Mutating a nanobody against a DRBM domain-containing protein

The target is a DRBM domain-containing protein from Marasmiineae.

Target sequence: MPANNANNVGTSGLNNYLQGKNRLDAVSWVESRSGPPNDPTWTMTCKIDGEVRGIGTGSQKHVAKDAAANQVLAYLKG

Starting nanobody, numbered sequentially: EVQLVESGGGLVQPGGSLRLSCAASGRTSPMAANGWFRQAPGKGRELVASIPDDGSGTYYPDSVEGRFTISRDNAKRMVYLQMNSLRAEDTAVYYCAAVVDNPSGSGYYYWGQGTQVTVSS

Predicted structure:
């Protein structure tokens, strides 16, 4: 069975990483929708300990959230 | 309200460099983070760089890492994108963005109008 990378990327990957460090309480999210009313952009901002560490956009909220989570993962693992 | 104006776009040959600038004006609410996004014709808007207000943890997707550098100058309220080793696939409209925290709730995103970057021989 090929490995499922969902557990180490995106929102699931971030939650798994932080849960493994007992630090789920460090994460918080700010969501916003912007742009023209007929073509909105979803923006998800992920904070760790109150500081912005990830920013993602997309036509759908979950896409934006996963993109932001990948940035946070890169920050935390770097 | 924050207003963002991009500048510095233009036509450049492959392998060339370009520096984009983004001037923030309006209310002096602190920008919690800044980003540069791009949108090529027929494609979605994608993040190419972000920088939090404390300067730690800049982010770049693989497609531009090592070639693009985001920076900000808080005193001048400027955000920059240095683009090196440009390729034809970097051709897009580039947008500056700012995240501003709202004391009563969610944050806000503000967007500039965009500046065209064209990489062509």
């Amino acid at each position: 069975m090929p490995a499922n990378n969902a557990n180490n990327v995106g929102t699931s990957g971030l939650n798994n990483y932080l849960q493994g460090k007992n630090r789920l309480d460090a994460v918080s999210w700010v969501e916003s929708r912007s742009g023209p009313p007929n073509d909105p952009t979803w923006t998800m901002t992920c904070k760790i300990d109150g500081e912005v560490r990830g920013i993602g956009t997309g036509s759908q909220k979950h896409v934006a959230k996963d993109a932001a989570a990948n940035q946070v993962l890169a920050y935390l693992k770097g | 309200e924050v207003q963002l104006v991009e500048s510095g776009g233009g036509l450049v040959q492959p392998g060339g460099s370009l520096r984009l600038s983004c001037a923030a004006s309006g209310r002096t609410s602190p920008m919690a983070a800044n980003g540069w996004f791009r949108q090529a014709p027929g494609k979605g808007r994608e993040l190419v760089a972000s920088i939090p207000d404390d300067g730690s943890g800049t982010y770049y997707p693989d497609s531009v890492e090592g070639r693009f550098t985001i920076s900000r100058d808080n005193a001048k309220r400027m955000v920059y994108l240095q683009m090196n080793s440009l390729r034809a696939e970097d051709t897009a409209v580039y947008y500056c963005a700012a995240v501003v925290d709202n004391p009563s709730g969610s944050g806000y995103y503000y967007w500039g109008q965009g500046t065209q970057v064209t990489v062509s021989s």

All structures and outcomes here are computed predictions, unconfirmed by experiment.

Problem: Does a nanobody with asparagine in place of Ser50, threonine for Asp54 and serine for Tyr59 lose or gain predicted affinity against the baseline, the best design so far?

Solution: It loses predicted affinity. Neither it nor the starting design docks convincingly, so contacts cannot explain why. The start remains the baseline.

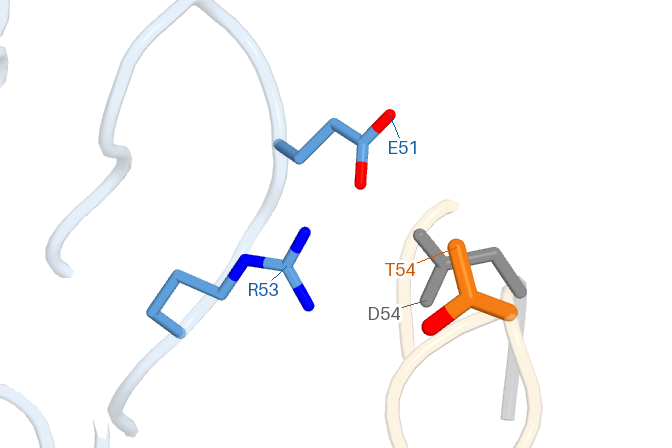
Threonine replaces Asp54 near target Glu51 and Arg53, with old side chains gray, new ones orange and target residues blue. In every panel, a dashed line is a polar contact in that particular model; the text counts only contacts that most of the models share.

Problem: Do tyrosine in place of Pro52, arginine for Asp53, tryptophan for Ser56 and glutamine for Asp101 strengthen or weaken predicted binding?

Solution: They are predicted to weaken it. Despite two added aromatic rings, the pose stays uncertain.

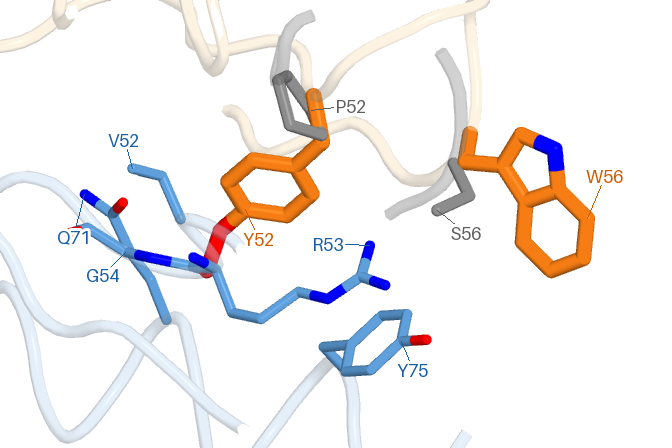
Tyrosine replaces Pro52 and tryptophan Ser56, near target Val52, Arg53 and Tyr75.

Problem: What do serine in place of Ala33, glutamate for Asp53 and arginine for Gly57 do to binding?

Solution: They impair modelled binding, again leaving no reliable contacts to interpret.

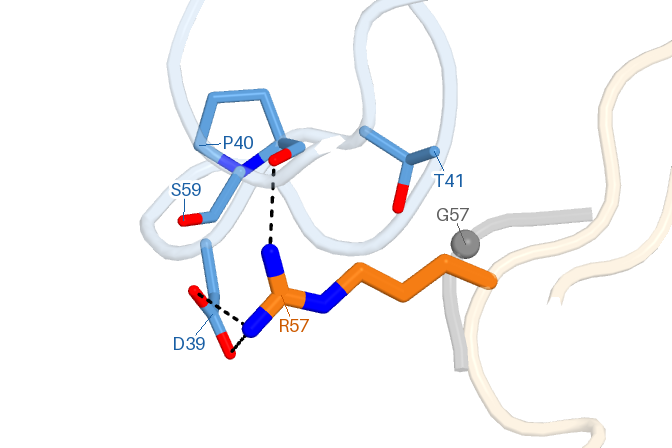
Arginine replaces Gly57 near target Asp39 and Thr41, with the old binder overlaid on the new pose.

Problem: Is the variant with lysine in place of Pro52, tyrosine for Ser56 and glutamine for Tyr109 a predicted improvement?

Solution: No, it is a predicted step backward, and its placement is unresolved.

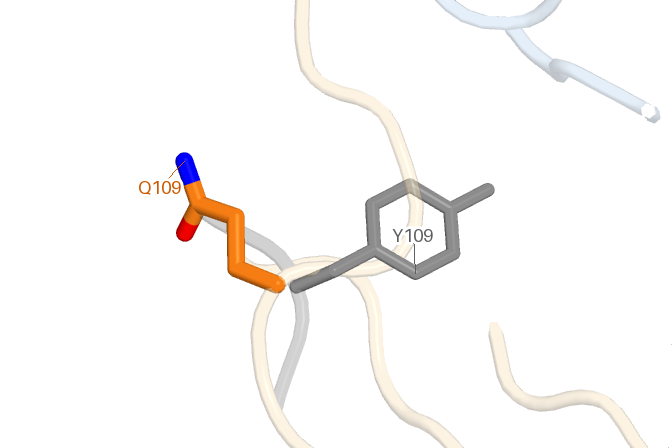
Glutamine replaces Tyr109, with the old binder overlaid on the new pose and no target residue close enough to draw.

Problem: Do valine in place of Asp101, threonine for Ser106 and glycine for Tyr109 tighten or loosen the modelled complex?

Solution: They loosen the modelled complex. These CDR3 mutations bring no dependable pose either.

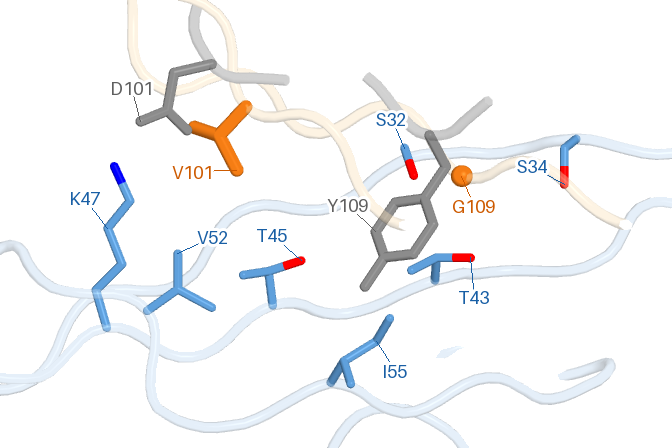
Glycine replaces Tyr109 and valine Asp101, near target Thr43, Lys47 and Ile55.

Problem: Do tryptophan in place of Pro52, leucine for Tyr59 and phenylalanine for Val99 hurt or help predicted binding?

Solution: They hurt it in the model, where these hydrophobic side chains settle on no clear site.

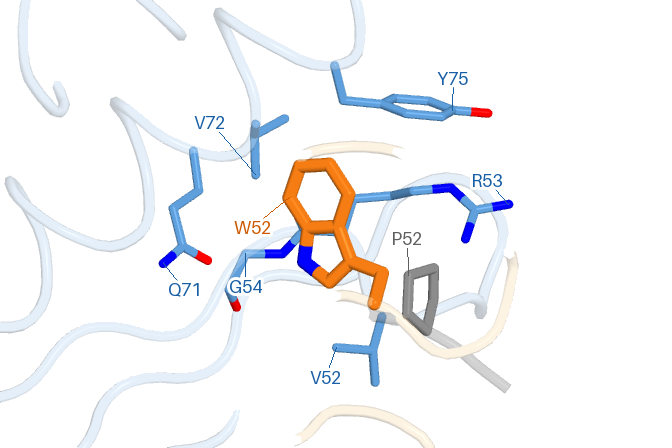
Tryptophan replaces Pro52 near target Arg53, Gln71 and Tyr75.

Problem: With glutamate in place of Asp54, arginine for Gly57 and valine for Gly107, is predicted affinity lost or gained?

Solution: Predicted affinity is lost, with no trustworthy pose to explain it. The baseline is still the starting design.

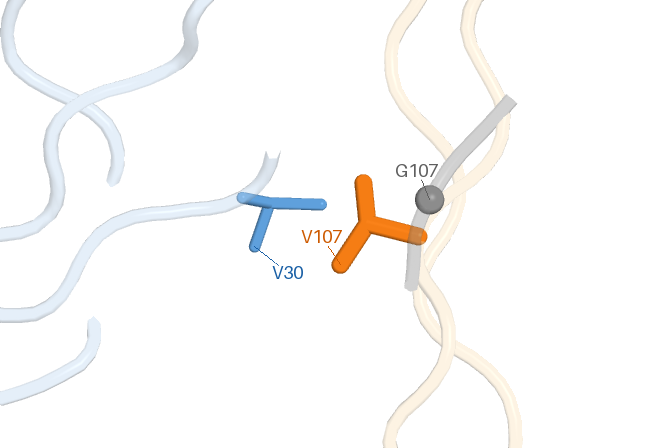
Valine replaces Gly107 near target Val30.

Problem: Do leucine in place of Pro52, leucine for Asp53 and glutamate for Ser104 strengthen or weaken predicted binding?

Solution: They are predicted to strengthen it greatly, giving a new baseline with a well-defined pose. In CDR2, Leu52 rests against target Arg53, whose long hydrocarbon stem can suit a leucine. The binder's Leu53 and Glu104 make no lasting contact. Leaving proline behind may also let the loop reshape, but no mutation is tested alone.

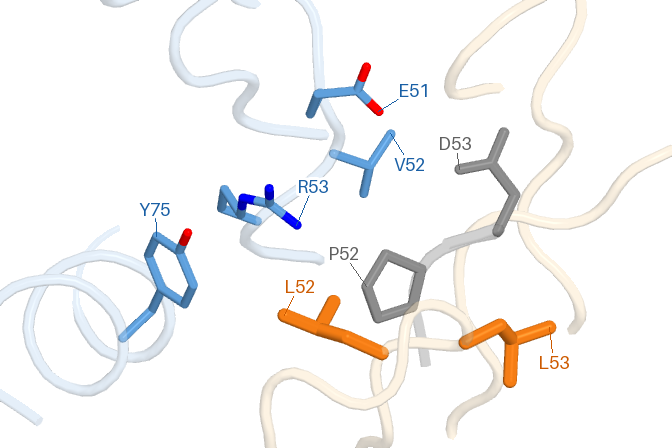
Leucines replace Pro52 and Asp53 near target Val52, Arg53 and Tyr75.

Problem: What do aspartate in place of Ser50, phenylalanine for Leu52, alanine for Gly107 and tryptophan for Tyr109 do to binding?

Solution: They impair modelled binding and are dropped. Phe52 and Ala107 touch more target residues, but position 50 loses its hydrogen bond to target Gln71, and 107 its backbone bond to target Thr45. Trp109 bonds to that threonine instead of the target backbone at Met44 and Gly56. Framework contacts with target Ile55, Gly56 and Thr57 also go, suggesting that added bulk disturbs the fit.

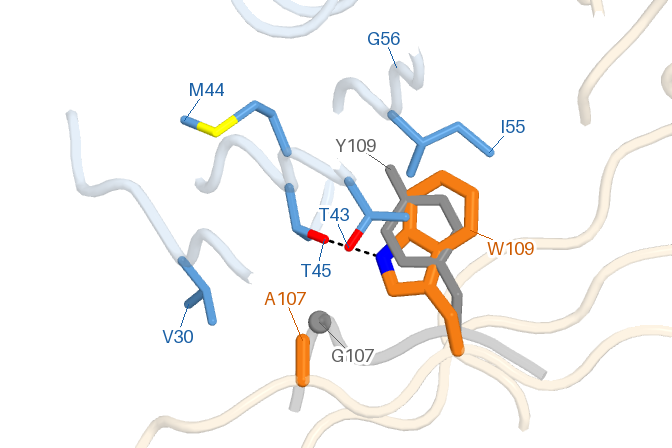
Tryptophan replaces Tyr109 and alanine Gly107, near target Val30, Thr45 and Ile55.

Problem: Is the variant with tryptophan in place of Ser50, glutamate for Asp54 and threonine for Tyr109 a predicted improvement?

Solution: No, it is a large predicted step backward, in a different pose. Position 50 no longer hydrogen-bonds to target Gln71, and 54 loses its salt bridge to target Arg53. Tyr109 lay across target Thr43, Met44 and Ile55, whereas Thr109 sits by the helix at Ala67 and Gln71. Losing the ring may remove an anchor.

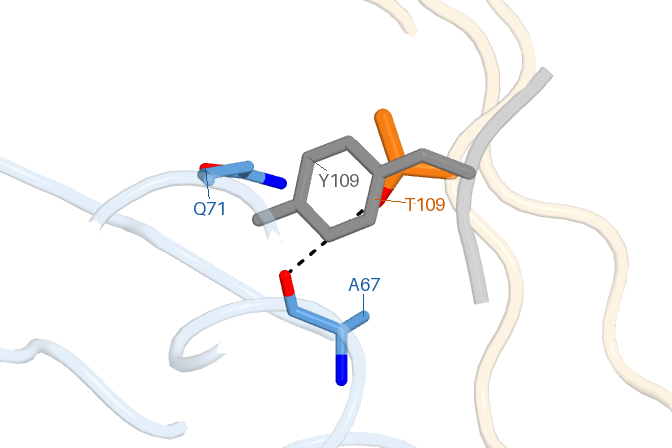
Threonine replaces Tyr109 near target Ala67 and Gln71, with the old binder overlaid on the new pose.

Problem: Do serine in place of Gly35, arginine for Gly107, tryptophan for Tyr108 and serine for Tyr109 tighten or loosen the modelled complex?

Solution: They loosen the modelled complex greatly, and the pose becomes uncertain. The binder's Gly35 only grazed the target and Tyr108 had no steady contact. Likelier causes are losing the Tyr109 ring and putting a positive charge at 107, near target Lys47.

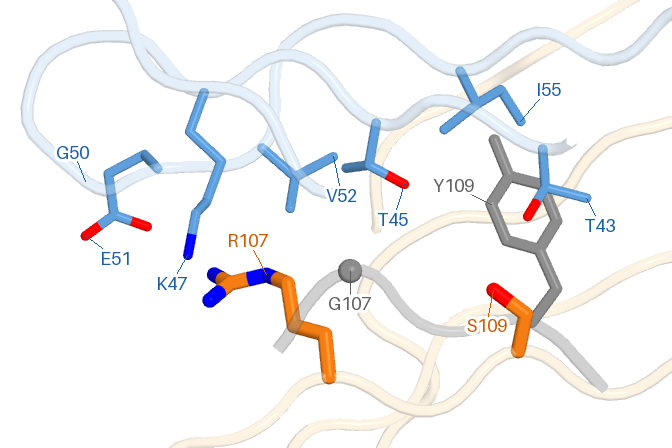
Serine replaces Tyr109 and arginine Gly107 near target Thr45, Lys47 and Ile55, overlaid on the baseline pose.

Problem: Do isoleucine in place of Val99, glutamate for Ser106 and asparagine for Gly107 hurt or help predicted binding?

Solution: They hurt it badly in the model, leaving no reliable pose. In the baseline, Val99 touches target Ile55, Ser106 brushes target Val30 and Lys47, and the Gly107 backbone bonds to target Thr45. The replacements may fit this surface poorly, but the cause is unresolved.

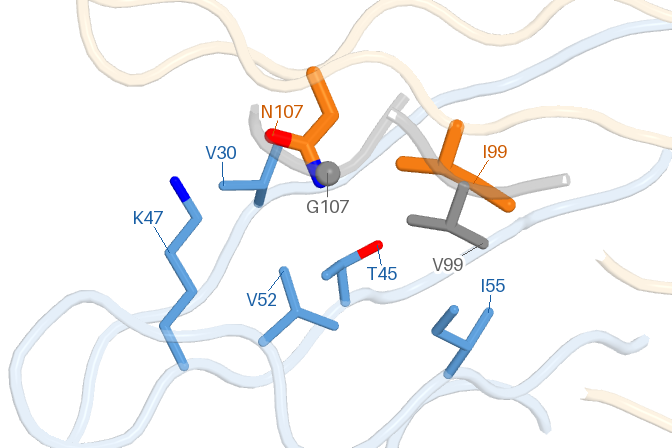
Asparagine replaces Gly107 and isoleucine Val99, near target Val30, Thr45 and Ile55.

Problem: With glutamate in place of Asp54, arginines for Gly55 and Gly57, and valine for Gly107, is predicted affinity lost or gained?

Solution: Predicted affinity is gained, and this becomes the baseline. The longer Glu54 keeps the salt bridge to target Arg53 and adds a hydrogen bond to target Tyr75. The binder's Arg57 and Leu52 now lean on that tyrosine as Ser56 leaves it, while Arg55 makes no steady contact. Val107 trades a backbone hydrogen bond for packing against target Val30 and Thr45. Three of these mutations lost ground together on the starting design, so their value may depend on an established pose, or on Arg55.

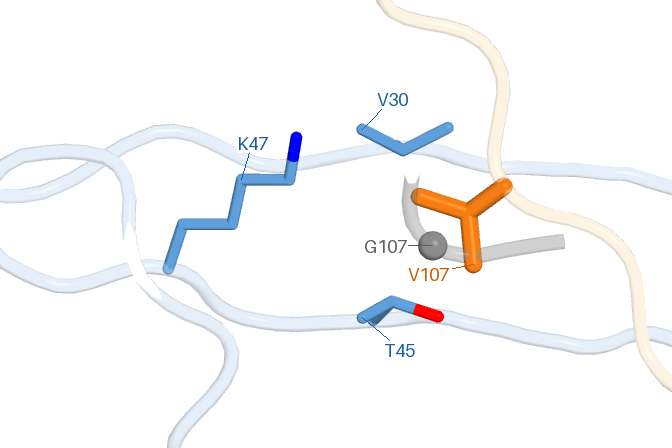
Valine replaces Gly107 near target Val30, Thr45 and Lys47.

Problem: Do aspartate in place of Ser50, isoleucine for Tyr59 and threonine for Val99 strengthen or weaken predicted binding?

Solution: They are predicted to weaken it sharply, and the docking turns unreliable. Ser50 hydrogen-bonded to target Gln71, Tyr59 covered the target helix at Asn70, Gln71 and Ala74, and Val99 met target Ile55. A charge at 50 and a hydroxyl at 99 plausibly sit badly beside that isoleucine, and Ile59 lacks the ring's breadth.

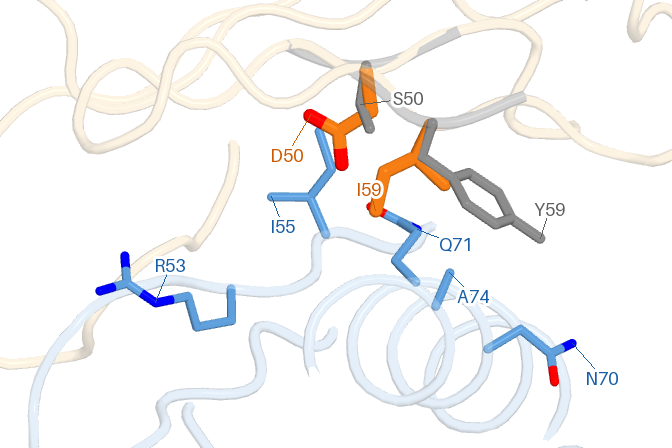
Isoleucine replaces Tyr59 and aspartate Ser50 near target Ile55, Gln71 and Ala74, overlaid on the baseline pose.

Problem: What do aspartate in place of Leu52, lysine for Tyr59, serine for Asp101 and serine for Gly105 do to binding?

Solution: They severely impair modelled binding, and no clear pose survives. Charges replace two packing residues, Leu52 against target Arg53 and Tyr75, and Tyr59 against the helix. Ser101 cannot reproduce the Asp101 salt bridge to target Lys47. Any of these could contribute.

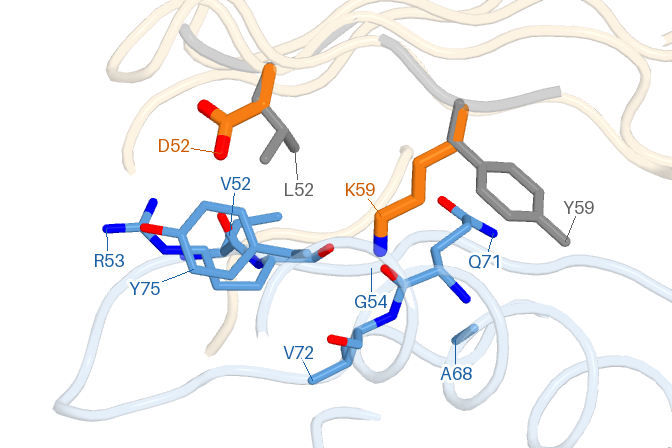
Lysine replaces Tyr59 and aspartate Leu52 near target Arg53, Gln71 and Tyr75, overlaid on the baseline pose.

Problem: Is the variant with serine in place of Ala32, leucine for Ala33 and tyrosine for Leu53 a predicted improvement?

Solution: Yes, a predicted improvement, and the new baseline. In CDR1, Ala33 reached only target Ile55, whereas Leu33 spans target Val52, Gly54 and Ile55, probably covering this hydrophobic strand better. Ser32 still touches target Val52, and Tyr53 has no steady partner. Backbone hydrogen bonds appear from the binder's Arg45 to target Thr57 and from Gly105 to target Lys47, though Leu47 and Ser50 leave target Ile55.

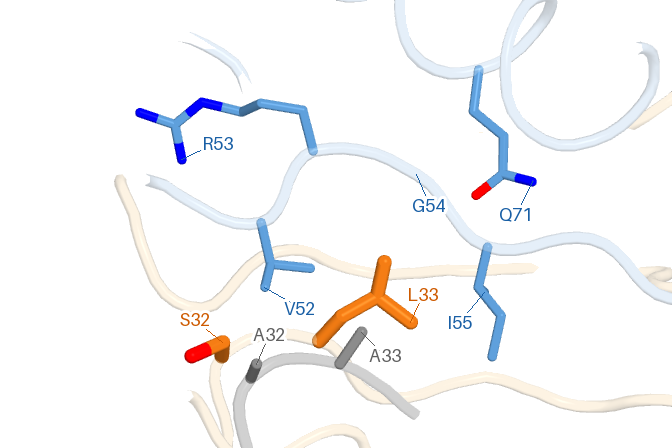
Leucine replaces Ala33 and serine Ala32, near target Val52, Gly54 and Ile55.

Problem: Do aspartate in place of Glu54, histidine for Tyr59 and aspartate for Gly105 tighten or loosen the modelled complex?

Solution: They loosen the modelled complex greatly and are dropped. Asp54 loses the salt bridge to target Arg53, although aspartate made it in an earlier baseline. The smaller His59 keeps only target Gln71 of its helix contacts, and Asp105 loses the backbone bond to target Lys47. New contacts from Asn102 and Tyr109 apparently cannot compensate.

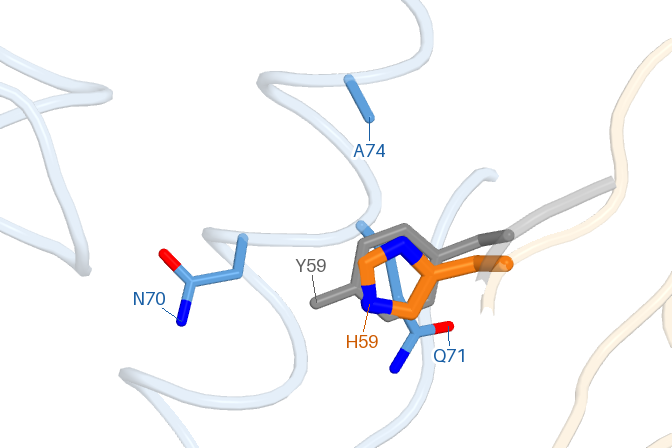
Histidine replaces Tyr59 near target Asn70, Gln71 and Ala74.

The best design, predicted to bind far better than the start, carries Ser32, Leu33, Leu52, Tyr53, Glu54, Arg55, Arg57, Glu104 and Val107.

Final sequence: EVQLVESGGGLVQPGGSLRLSCAASGRTSPMSLNGWFRQAPGKGRELVASILYERSRTYYPDSVEGRFTISRDNAKRMVYLQMNSLRAEDTAVYYCAAVVDNPEGSVYYYWGQGTQVTVSS

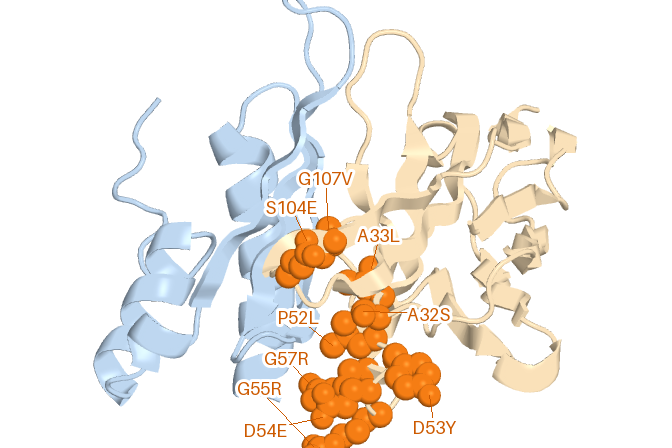
The final complex shows the target in pale blue, the binder in pale orange and mutated side chains as orange spheres.

With every mutation tested in company, the predictions favor a pattern rather than proven single effects. Over the target's strands they favor hydrophobic cover: Leu33 and Val99 on Val52, framework Phe37 and CDR3 Tyr109 on Ile55, and Val107 on Val30. Along the target's helix they favor a small hydrogen-bonding Ser50 at Gln71, a broad Tyr59 across Asn70 to Ala74, and Leu52 and Arg57 against Tyr75. The binder's acidic Glu54 and Asp101 pair with target Arg53 and Lys47, although Asp101 also lies near the like charge of target Glu51. The backbone at Gly105 and Ser106 holds the same lysine.

The predictions argue against replacing the binder's Tyr59 or Tyr109, placing bulk or charge at its position 50, making 52 charged or aromatic, and adding acidic side chains at 105 or 106.